# Mutating an antibody Fv against the toxin ParE

The starting design is an antibody Fv modelled against the toxin ParE from Termititenax aidoneus, with its VH loops spanning the target's helices and strands. All structures and changes in binding described here come from computation, not measurement.

Target sequence: MPADIYRLRIMPQAAEDLDNIFAYISNNLHNPQAAGQLMADIEAAFMTLKNIPYAYPSCSNEYLQKKNYRKLIIKNYMAFYIIQEETKSTLVMRVLYSRRDYEQLL

Starting design: VH: QVQLQESGPGLVKPSQTLSLTCTVSGGSLFGRWYDWSWIRQPPGKGLEWIGVIDFFRDTTYSPSLKSRVSISWDTSKNQFSLKLSSVTPADTAVYYCAREENDENGTTIEYWGQGTMVTVSS VL: QSALTQPPSVSGTPGQSVTISCAGANNDNVDFNEISWYQQLPGTAPKLMIYKDSERPSGIPDRFSGSKSGNTASLTISGLQAEDEADYYCASSDDDDRIVFGTGTKLTVL

Predicted starting complex, target first:
């Protein structure tokens, strides 16, 4: 597939989110195999943000919609990202557990 | 706390390939979700950014070095490497590895290795 | 790729303020791109002092301040101290994620 390829940029807070998720599952839940598999699933999903960043829905929440956030769901987690067309970049802003109070964290 | 350490030969002969490795240690972070770069500084001169590798192993290089440089990542060892081919005495410098921090409109370098001097001489 | 020009040297006395400029060529890179500033003490790796034009990382004293106007960024050091004697570099990213460092400024504390 030719056409535009977007550079994926992981924001510092998102990188910390991912590290904390891995550590929680691996160490606190004593399941390093599940932690590793989740990171592989997230990596595969993030690959699509390089090629087809518009494939996932905009957030329907009014606050996040004003900020042009989109969401990508991986198992019980959501990756919140925005697209910068000027630089052909996708910015992953947060990766959070997929429950309801994420607006205050964004 | 993240720590970076350069390793490799301090002396390289002209026309050979300079090869350096950066070992990333400390903290609970994998190198997987960050961008990793090399910077050099010739003696008595300024800083020169060489290039960066992301977690997908996509690379971006300085235009002046692009034809001679490659950066690669070894996820099994939490290491990344610089290869600079066809070196001349002009490539003599302190070489730093670094972790890049992305912001919405820019990139900064908060974590630097201590640097390693590489001399290109016969 | 754009050059970032800094004065080769600046000097001041303890307690004074000094300002180090960082000017882009006749293009828009400095206006639109975030500028960072690095301090390099002799024999050491650079240390991030300012990012996002004016933000300080944790642990950096507020006497270090950054600003940007037009095609010029500035690092201002107030209350100059002997330990501030170092080389200072500005840096910017271009549209292809390449980082460009400024030419560097040697600060001497008299």
């Amino acid at each position: 597939m030719p056409a535009d390829i977007y550079r994926l940029r992981i924001m510092p807070q998102a990188a910390e989110d991912l590290d904390n998720i891995f550590a929680y599952i691996s160490n606190n839940l004593h399941n390093p195999q599940a932690a590793g598999q989740l990171m592989a699933d997230i990596e595969a999903a993030f690959m699509t943000l390089k090629n087809i960043p518009y494939a996932y829905p905009s957030c329907s929440n009014e606050y996040l919609q004003k900020k042009n956030y989109r969401k990508l769901i991986i198992k019980n987690y959501m990756a919140f990202y925005i697209i910068q067309e000027e630089t052909k970049s996708t910015l992953v802003m947060r990766v959070l557990y997929s429950r309801r109070d994420y607006e205050q964290l964004l | 706390q993240v720590q970076l350490q350069e390793s490799g030969p301090g002396l390289v002969k002209p026309s050979q390939t300079l090869s350096l490795t950066c070992t990333v240690s400390g903290g609970s972070l994998f190198g997987r979700w960050y961008d990793w770069s090399w910077i050099r500084q010739p003696p008595g001169k300024g800083l020169e950014w060489i290039g960066v590798i992301d977690f997908f192993r996509d690379t971006t290089y300085s235009p002046s070095l692009k034809s001679r440089v490659s950066i690669s990542w070894d996820t099994s060892k939490n290491q990344f490497s610089l290869k600079l081919s066809s070196v001349t005495p002009a490539d003599t410098a302190v070489y730093y590895c670094a972790r890049e921090e992305n912001d919405e409109n820019g990139t900064t370098i908060e974590y630097w290795g201590q640097g390693t001097m590489v001399t290109v001489s016969s | 790729q754009s050059a970032l020009t800094q004065p080769p040297s600046v000097s001041g006395t303890p307690g004074q303020s000094v300002t180090i400029s960082c000017a882009g060529a006749n293009n828009d890179n400095v206006d639109f791109n975030e500028i960072s500033w690095y301090q390099q003490l002799p024999g050491t790796a650079p240390k991030l002092m300012i990012y996002k034009d004016s933000e300080r990382p944790s642990g950096i004293p507020d006497r270090f301040s950054g600003s940007k106007s037009g095609n010029t960024a500035s690092l201002t050091i107030s209350g100059l101290q002997a330990e501030d004697e170092a080389d200072y570099y500005c840096a910017s990213s271009d549209d292809d994620d390449r980082i460009v460092f400024g030419t560097g400024t040697k600060l001497t504390v008299l």

Numbering runs sequentially along each chain, and binder residues are marked VH or VL. VH Trp33 and Phe56 cover a hydrophobic patch that includes target Leu8, Leu18, Met39 and Phe46. Nearby, VH Arg32 and Asp58 form salt bridges with target Glu43 and Lys50, respectively. CDR-H3 hydrogen-bonds to target Arg9 on a strand, while VL Asp97 pairs with target Arg7 and Arg9.

Each candidate is built on, and compared with, the incumbent: the best design so far.

## VH Leu29→Tyr and VL Asp95→Pro

What do a tyrosine in CDR-H1 and a proline in CDR-L3 do?

Prediction: They stabilize the complex and are carried forward. VH Leu29 only grazed target Asp19, whereas the tyrosine rests against target Phe22. VL Asp95 had no steady partner; the proline meets target Thr87 and makes backbone hydrogen bonds to Arg7 and Arg9. Either mutation could supply the gain.

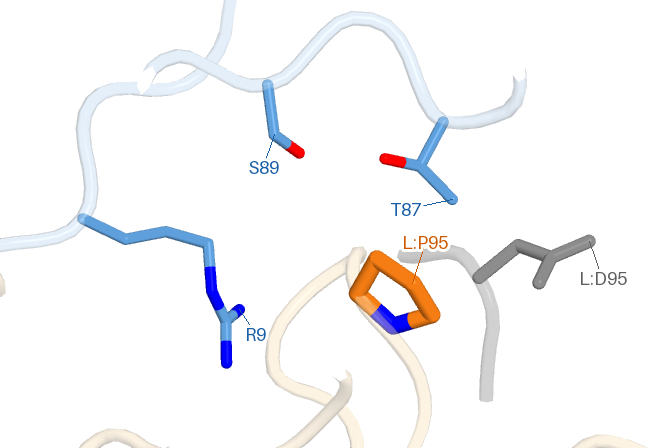
VL Asp95→Pro, with the old binder laid onto the new pose, showing the old side chain in gray, the new in orange and target Arg9, Thr87 and Ser89 in blue. Dashes in these pictures mark polar contacts in a single prediction; only those that persist from model to model count as bonds in the text.

## VH Tyr34→Asn and VH Gly106→Leu

What if CDR-H1 trades a ring for an amide while a CDR-H3 glycine becomes leucine?

Prediction: The complex is greatly destabilized, and the incumbent stays. VH Tyr34 touched target Ala15 and hydrogen-bonded to Asp19, while the VH Gly106 backbone bonded to target Arg9. The candidate cannot be placed reliably, so its contacts offer no explanation.

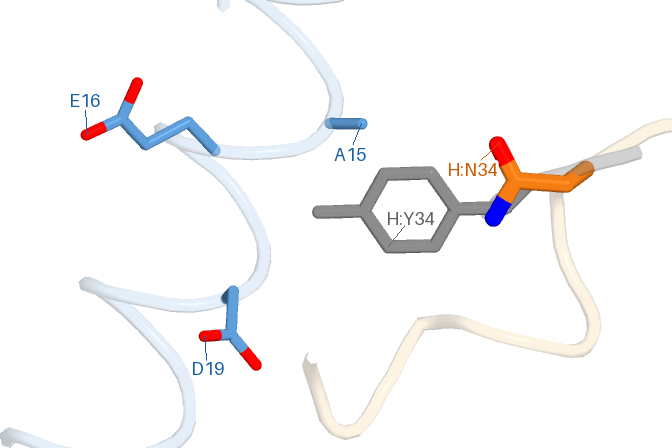
VH Tyr34→Asn beside target Ala15, Glu16 and Asp19.

## VH Asp103→Asn and VL Asp96→Glu

Do conservative mutations in CDR-H3 and CDR-L3 matter?

Prediction: This pair stabilizes the complex and joins the incumbent. VH residue 103 keeps its backbone bond to target Arg9, and VL residue 96 still only brushes target Arg7. The benefit may be indirect, since VH Tyr29 now reaches target Met39 and VH Trp33 meets target Ile42.

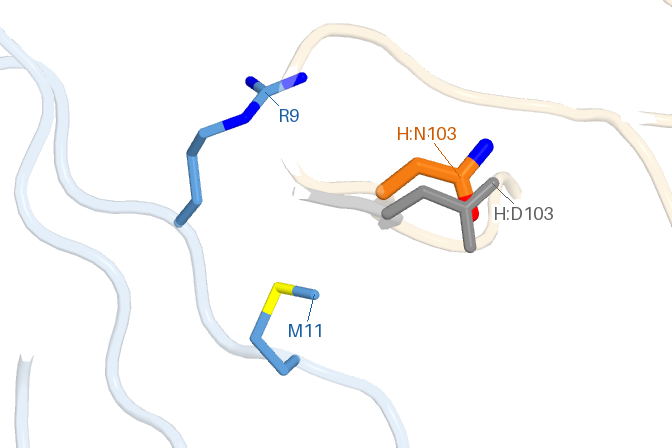
VH Asp103→Asn with target Arg9 and Met11.

## VH Ser28→Arg and VH Tyr29→Met

How does CDR-H1 respond to long, flexible side chains?

Prediction: They destabilize the complex, and neither is kept. The arginine exchanges serine's bond to the target Asp19 backbone for packing there and a bond to target Asn20. Methionine retains target Phe22 but gives up tyrosine's contact with Met39 and hydrogen bond to Glu43, a plausible cost.

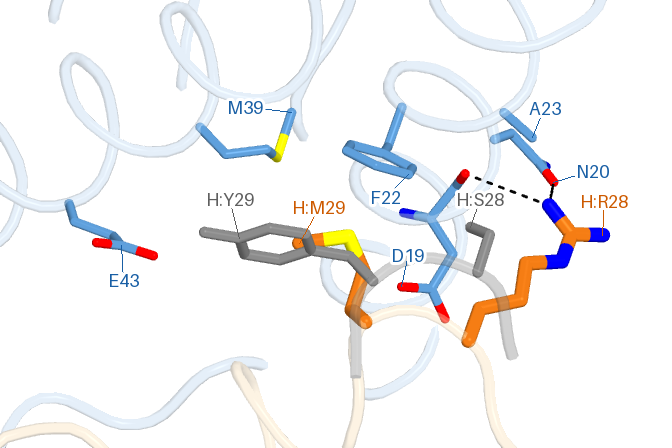
VH Ser28→Arg and Tyr29→Met among target Asp19, Asn20, Phe22, Met39 and Glu43.

## VH Asn102→Gln and VH Gly106→Glu

What follows from a longer amide and an added acid in CDR-H3?

Prediction: Stability falls, leaving the incumbent in place. VH Asn102 bonded to the backbone of target Ile10; glutamine bonds to Arg9 instead. The glutamate loses glycine's backbone bond to target Arg9 and forms no salt bridge, despite the opposite charges.

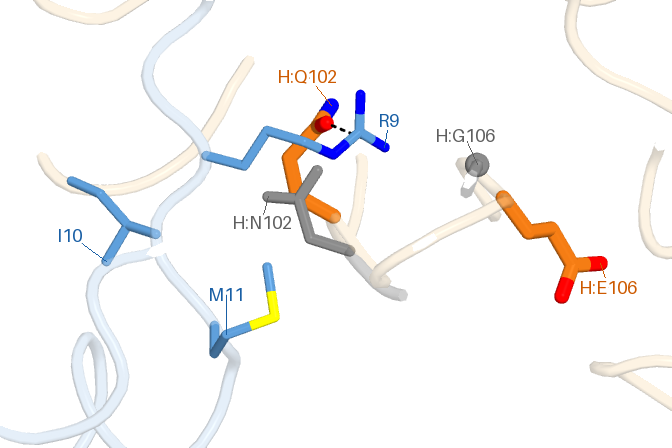
VH Asn102→Gln and Gly106→Glu along target Arg9, Ile10 and Met11.

## VH Asn102→Tyr and VL Pro95→Ser

What happens with an aromatic ring in CDR-H3 and serine in CDR-L3?

Prediction: The candidate destabilizes the complex and is dropped. Tyrosine lies against target Arg9, Met11 and Leu91 but lacks asparagine's bond to the Ile10 backbone. Serine loses proline's contacts with target Arg7 and Thr87. VH Asn105 and Gly106 also lose hydrogen bonds, suggesting a shifted loop.

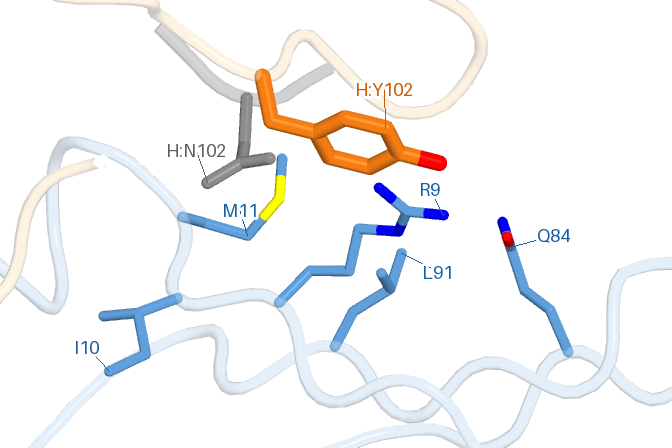
VH Asn102→Tyr near target Arg9, Ile10, Met11, Gln84 and Leu91.

## VH Arg32→Lys and VH Asn102→Tyr

How does that tyrosine fare alongside lysine in CDR-H1?

Prediction: Destabilization is large, and the incumbent holds. Lysine preserves the salt bridge to target Glu43 without arginine's packing against it. Tyrosine again replaces the bond to target Ile10 with surface contact, and the same neighbouring CDR-H3 bonds disappear. Both losses may contribute.

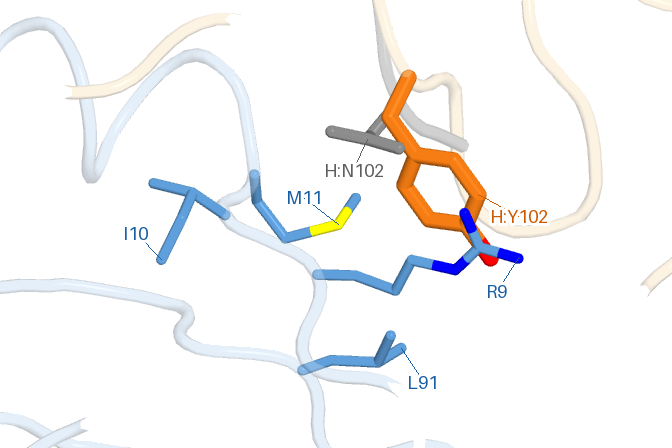
VH Asn102→Tyr with target Arg9, Ile10, Met11 and Leu91.

## VH Phe56→Trp and VH Asn102→Asp

What comes of a larger CDR-H2 ring and a negative charge in CDR-H3?

Prediction: Together they strongly destabilize the complex and are discarded. Tryptophan keeps phenylalanine's partners and adds target Glu43, while aspartate swaps the bond to target Ile10 for a salt bridge with Arg9. However, VH Phe55 leaves target Leu8 and Ile10, and VH Trp33 leaves target Ile42, perhaps through crowding.

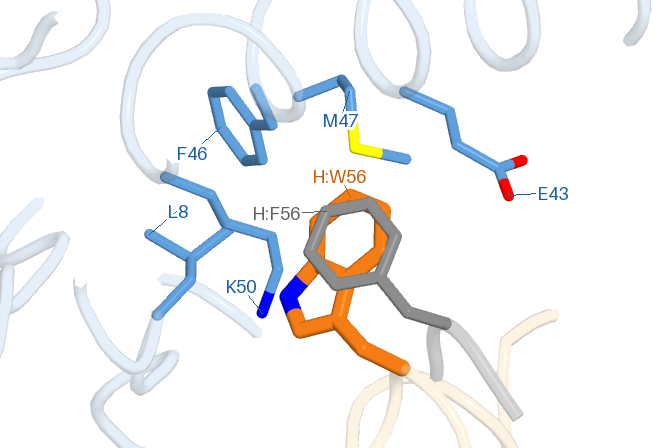
VH Phe56→Trp amid target Leu8, Glu43, Phe46, Met47 and Lys50.

## VH Gly106→Leu and VL Asp97→Gly

What if a glycine leaves CDR-H3 and another enters CDR-L3?

Prediction: The complex becomes less stable, so the incumbent remains. Leucine loses the backbone bond to target Arg9, and removing VL Asp97 eliminates its salt bridges to target Arg7 and Arg9. A new backbone bond from VL Glu96 to target Arg7 apparently cannot compensate.

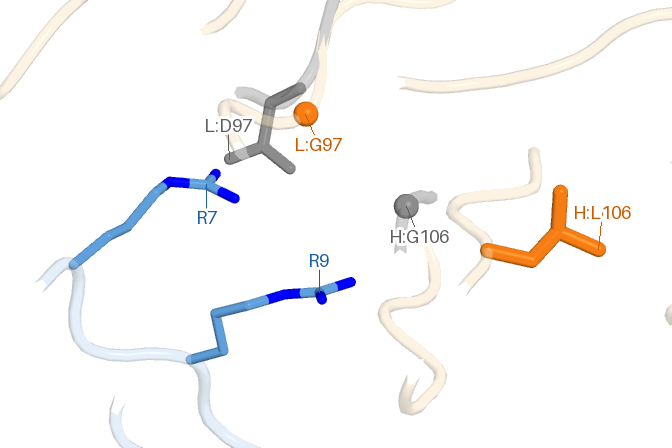
VL Asp97→Gly and VH Gly106→Leu beside target Arg7 and Arg9.

## VH Tyr29→Met and VH Asn105→Leu

How do nonpolar replacements in CDR-H1 and CDR-H3 perform?

Prediction: They destabilize the complex markedly and are not retained. Methionine again keeps target Phe22 while losing Met39 and Glu43. Leucine's side chain cannot reproduce asparagine's hydrogen bond to target Gln84 and finds no lasting partner.

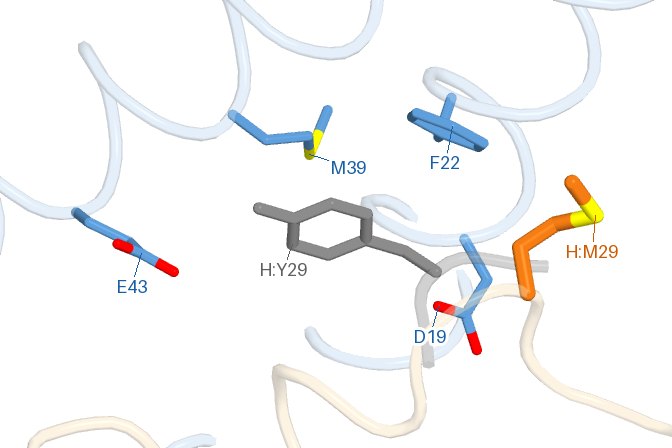
VH Tyr29→Met near target Asp19, Phe22, Met39 and Glu43.

## VH Phe55→Tyr and VH Asn105→Gly

What is the effect of adding a hydroxyl in CDR-H2 and removing a CDR-H3 side chain?

Prediction: The effect is destabilizing, and the incumbent stands. Tyrosine bonds to target Glu43, abandoning phenylalanine's contacts with Leu8, Ile10 and Phe46. VH Arg32 loses its salt bridge to that glutamate, possibly through competition. Glycine forfeits the bond to target Gln84.

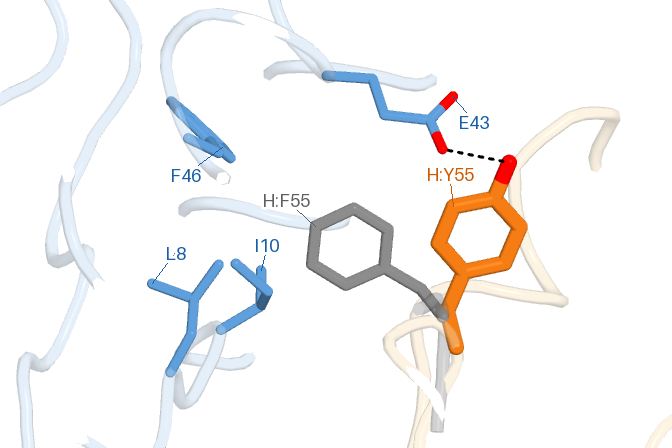
VH Phe55→Tyr with target Leu8, Ile10, Glu43 and Phe46.

## VH Tyr29→Phe and VH Gly106→Asn

What if CDR-H1 sheds a hydroxyl and CDR-H3 takes on an amide?

Prediction: A sharp destabilization rules out this candidate. Phenylalanine still meets target Phe22 but not Met39 or Glu43, suggesting that the hydroxyl helps position the ring. Asparagine loses glycine's backbone bond to target Arg9, and CDR-H3 also loses contacts with target Ile10, Gln84 and Leu91.

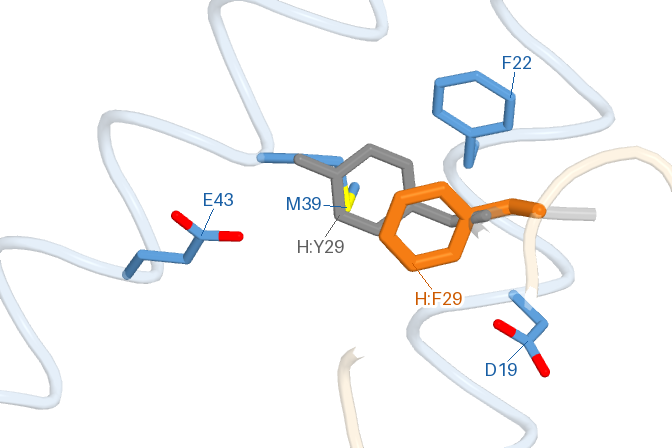
VH Tyr29→Phe beside target Asp19, Phe22, Met39 and Glu43.

## VH Ser28→Gly and VH Phe55→Val

How do smaller residues in CDR-H1 and CDR-H2 fare?

Prediction: The complex is stabilized, making this candidate the incumbent. Glycine gives up serine's bond to the target Asp19 backbone, and valine keeps target Ile10 but not Leu8 or Phe46. Although VH Asn102 gains packing against target Arg9, the contacts do not readily explain the improvement.

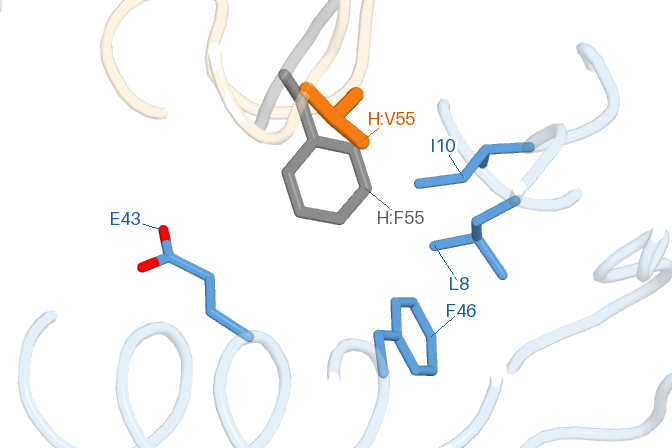
VH Phe55→Val with target Leu8, Ile10, Glu43 and Phe46.

## VH Asn102→Tyr and VL Ile35→Val

What does the CDR-H3 tyrosine do in this background, with a shorter CDR-L1 side chain?

Prediction: The pair destabilizes the complex and is set aside. VL residue 35 has no steady target contact in either form. Tyrosine covers target Arg9, Met11 and Leu91, but the Ile10 bond goes, along with backbone bonds from VH Asn103, Glu104 and Gly106.

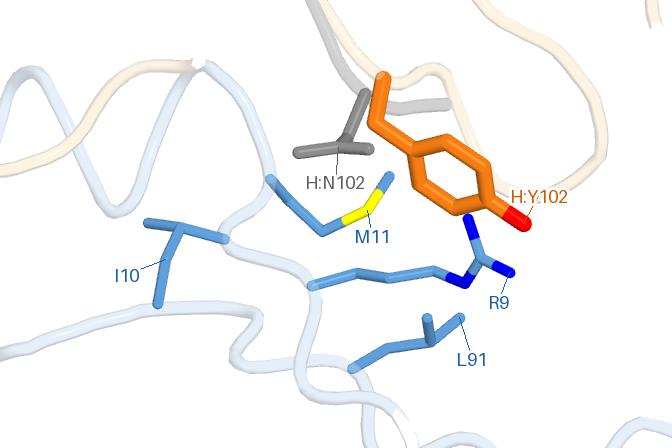
VH Asn102→Tyr against target Arg9, Ile10, Met11 and Leu91.

## VH Asn102→Tyr and VL Val30→Leu

What if the tyrosine comes with a longer CDR-L1 side chain instead?

Prediction: This too destabilizes the complex, and the incumbent is unchanged. Neither residue at VL position 30 steadily engages the target. Tyrosine makes the same trade, while VH Trp33 and Val55 lose target Ile10 and VH Asn103 loses its bond to target Arg9. The recurring pattern implicates the tyrosine, though it is never tested alone.

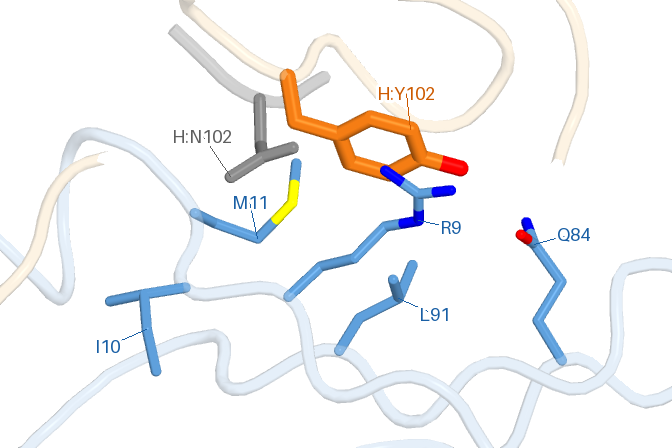
VH Asn102→Tyr among target Arg9, Ile10, Met11, Gln84 and Leu91.

## The resulting design

The best design carries VH Ser28→Gly, Leu29→Tyr, Phe55→Val and Asp103→Asn, with VL Asp95→Pro and Asp96→Glu. Together these are predicted to stabilize the complex greatly relative to the start, with moderate confidence in the modelled interface.

Final design: VH: QVQLQESGPGLVKPSQTLSLTCTVSGGGYFGRWYDWSWIRQPPGKGLEWIGVIDVFRDTTYSPSLKSRVSISWDTSKNQFSLKLSSVTPADTAVYYCAREENNENGTTIEYWGQGTMVTVSS VL: QSALTQPPSVSGTPGQSVTISCAGANNDNVDFNEISWYQQLPGTAPKLMIYKDSERPSGIPDRFSGSKSGNTASLTISGLQAEDEADYYCASSDPEDRIVFGTGTKLTVL

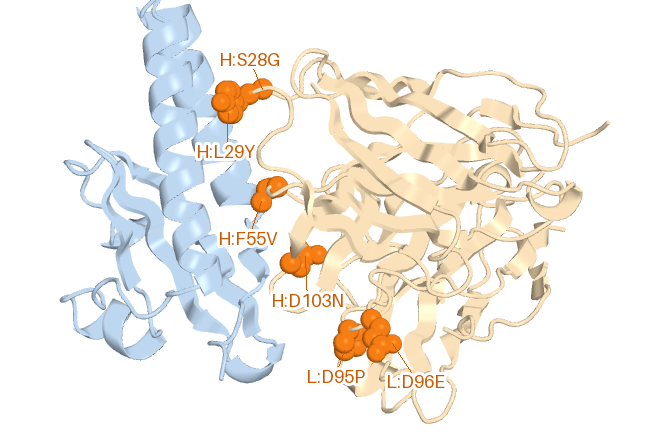
The whole final complex, with the target pale blue, the binder pale orange and side chains that differ from the start as orange spheres.

## What ParE wants from a binder

On the helices, the predictions favor aromatic side chains: VH Tyr29 against target Phe22 and Met39, VH Trp33 and Phe56 around target Phe46, and VH Tyr34 bonding to target Asp19. Complementary charges flank them, with VH Arg32 facing target Glu43 and VH Asp58 facing target Lys50. A small hydrophobic residue suffices at VH position 55.

Along the strands, they favor compact residues that preserve hydrogen bonds: VH Asn102 to the target Ile10 backbone, VH Asn105 to target Gln84, and the backbones of VH Asn103, Glu104 and Gly106 to target Arg9. VH carries the final modelled interface, so the role of the retained VL mutations is uncertain.

Because the mutations come in pairs, individual blame is tentative. Still, the predictions argue against replacing VH Tyr29, Asn102, Asn105 or Gly106, enlarging the residues at VH positions 55 and 56, or adding surface contact at the expense of CDR-H3 hydrogen bonds.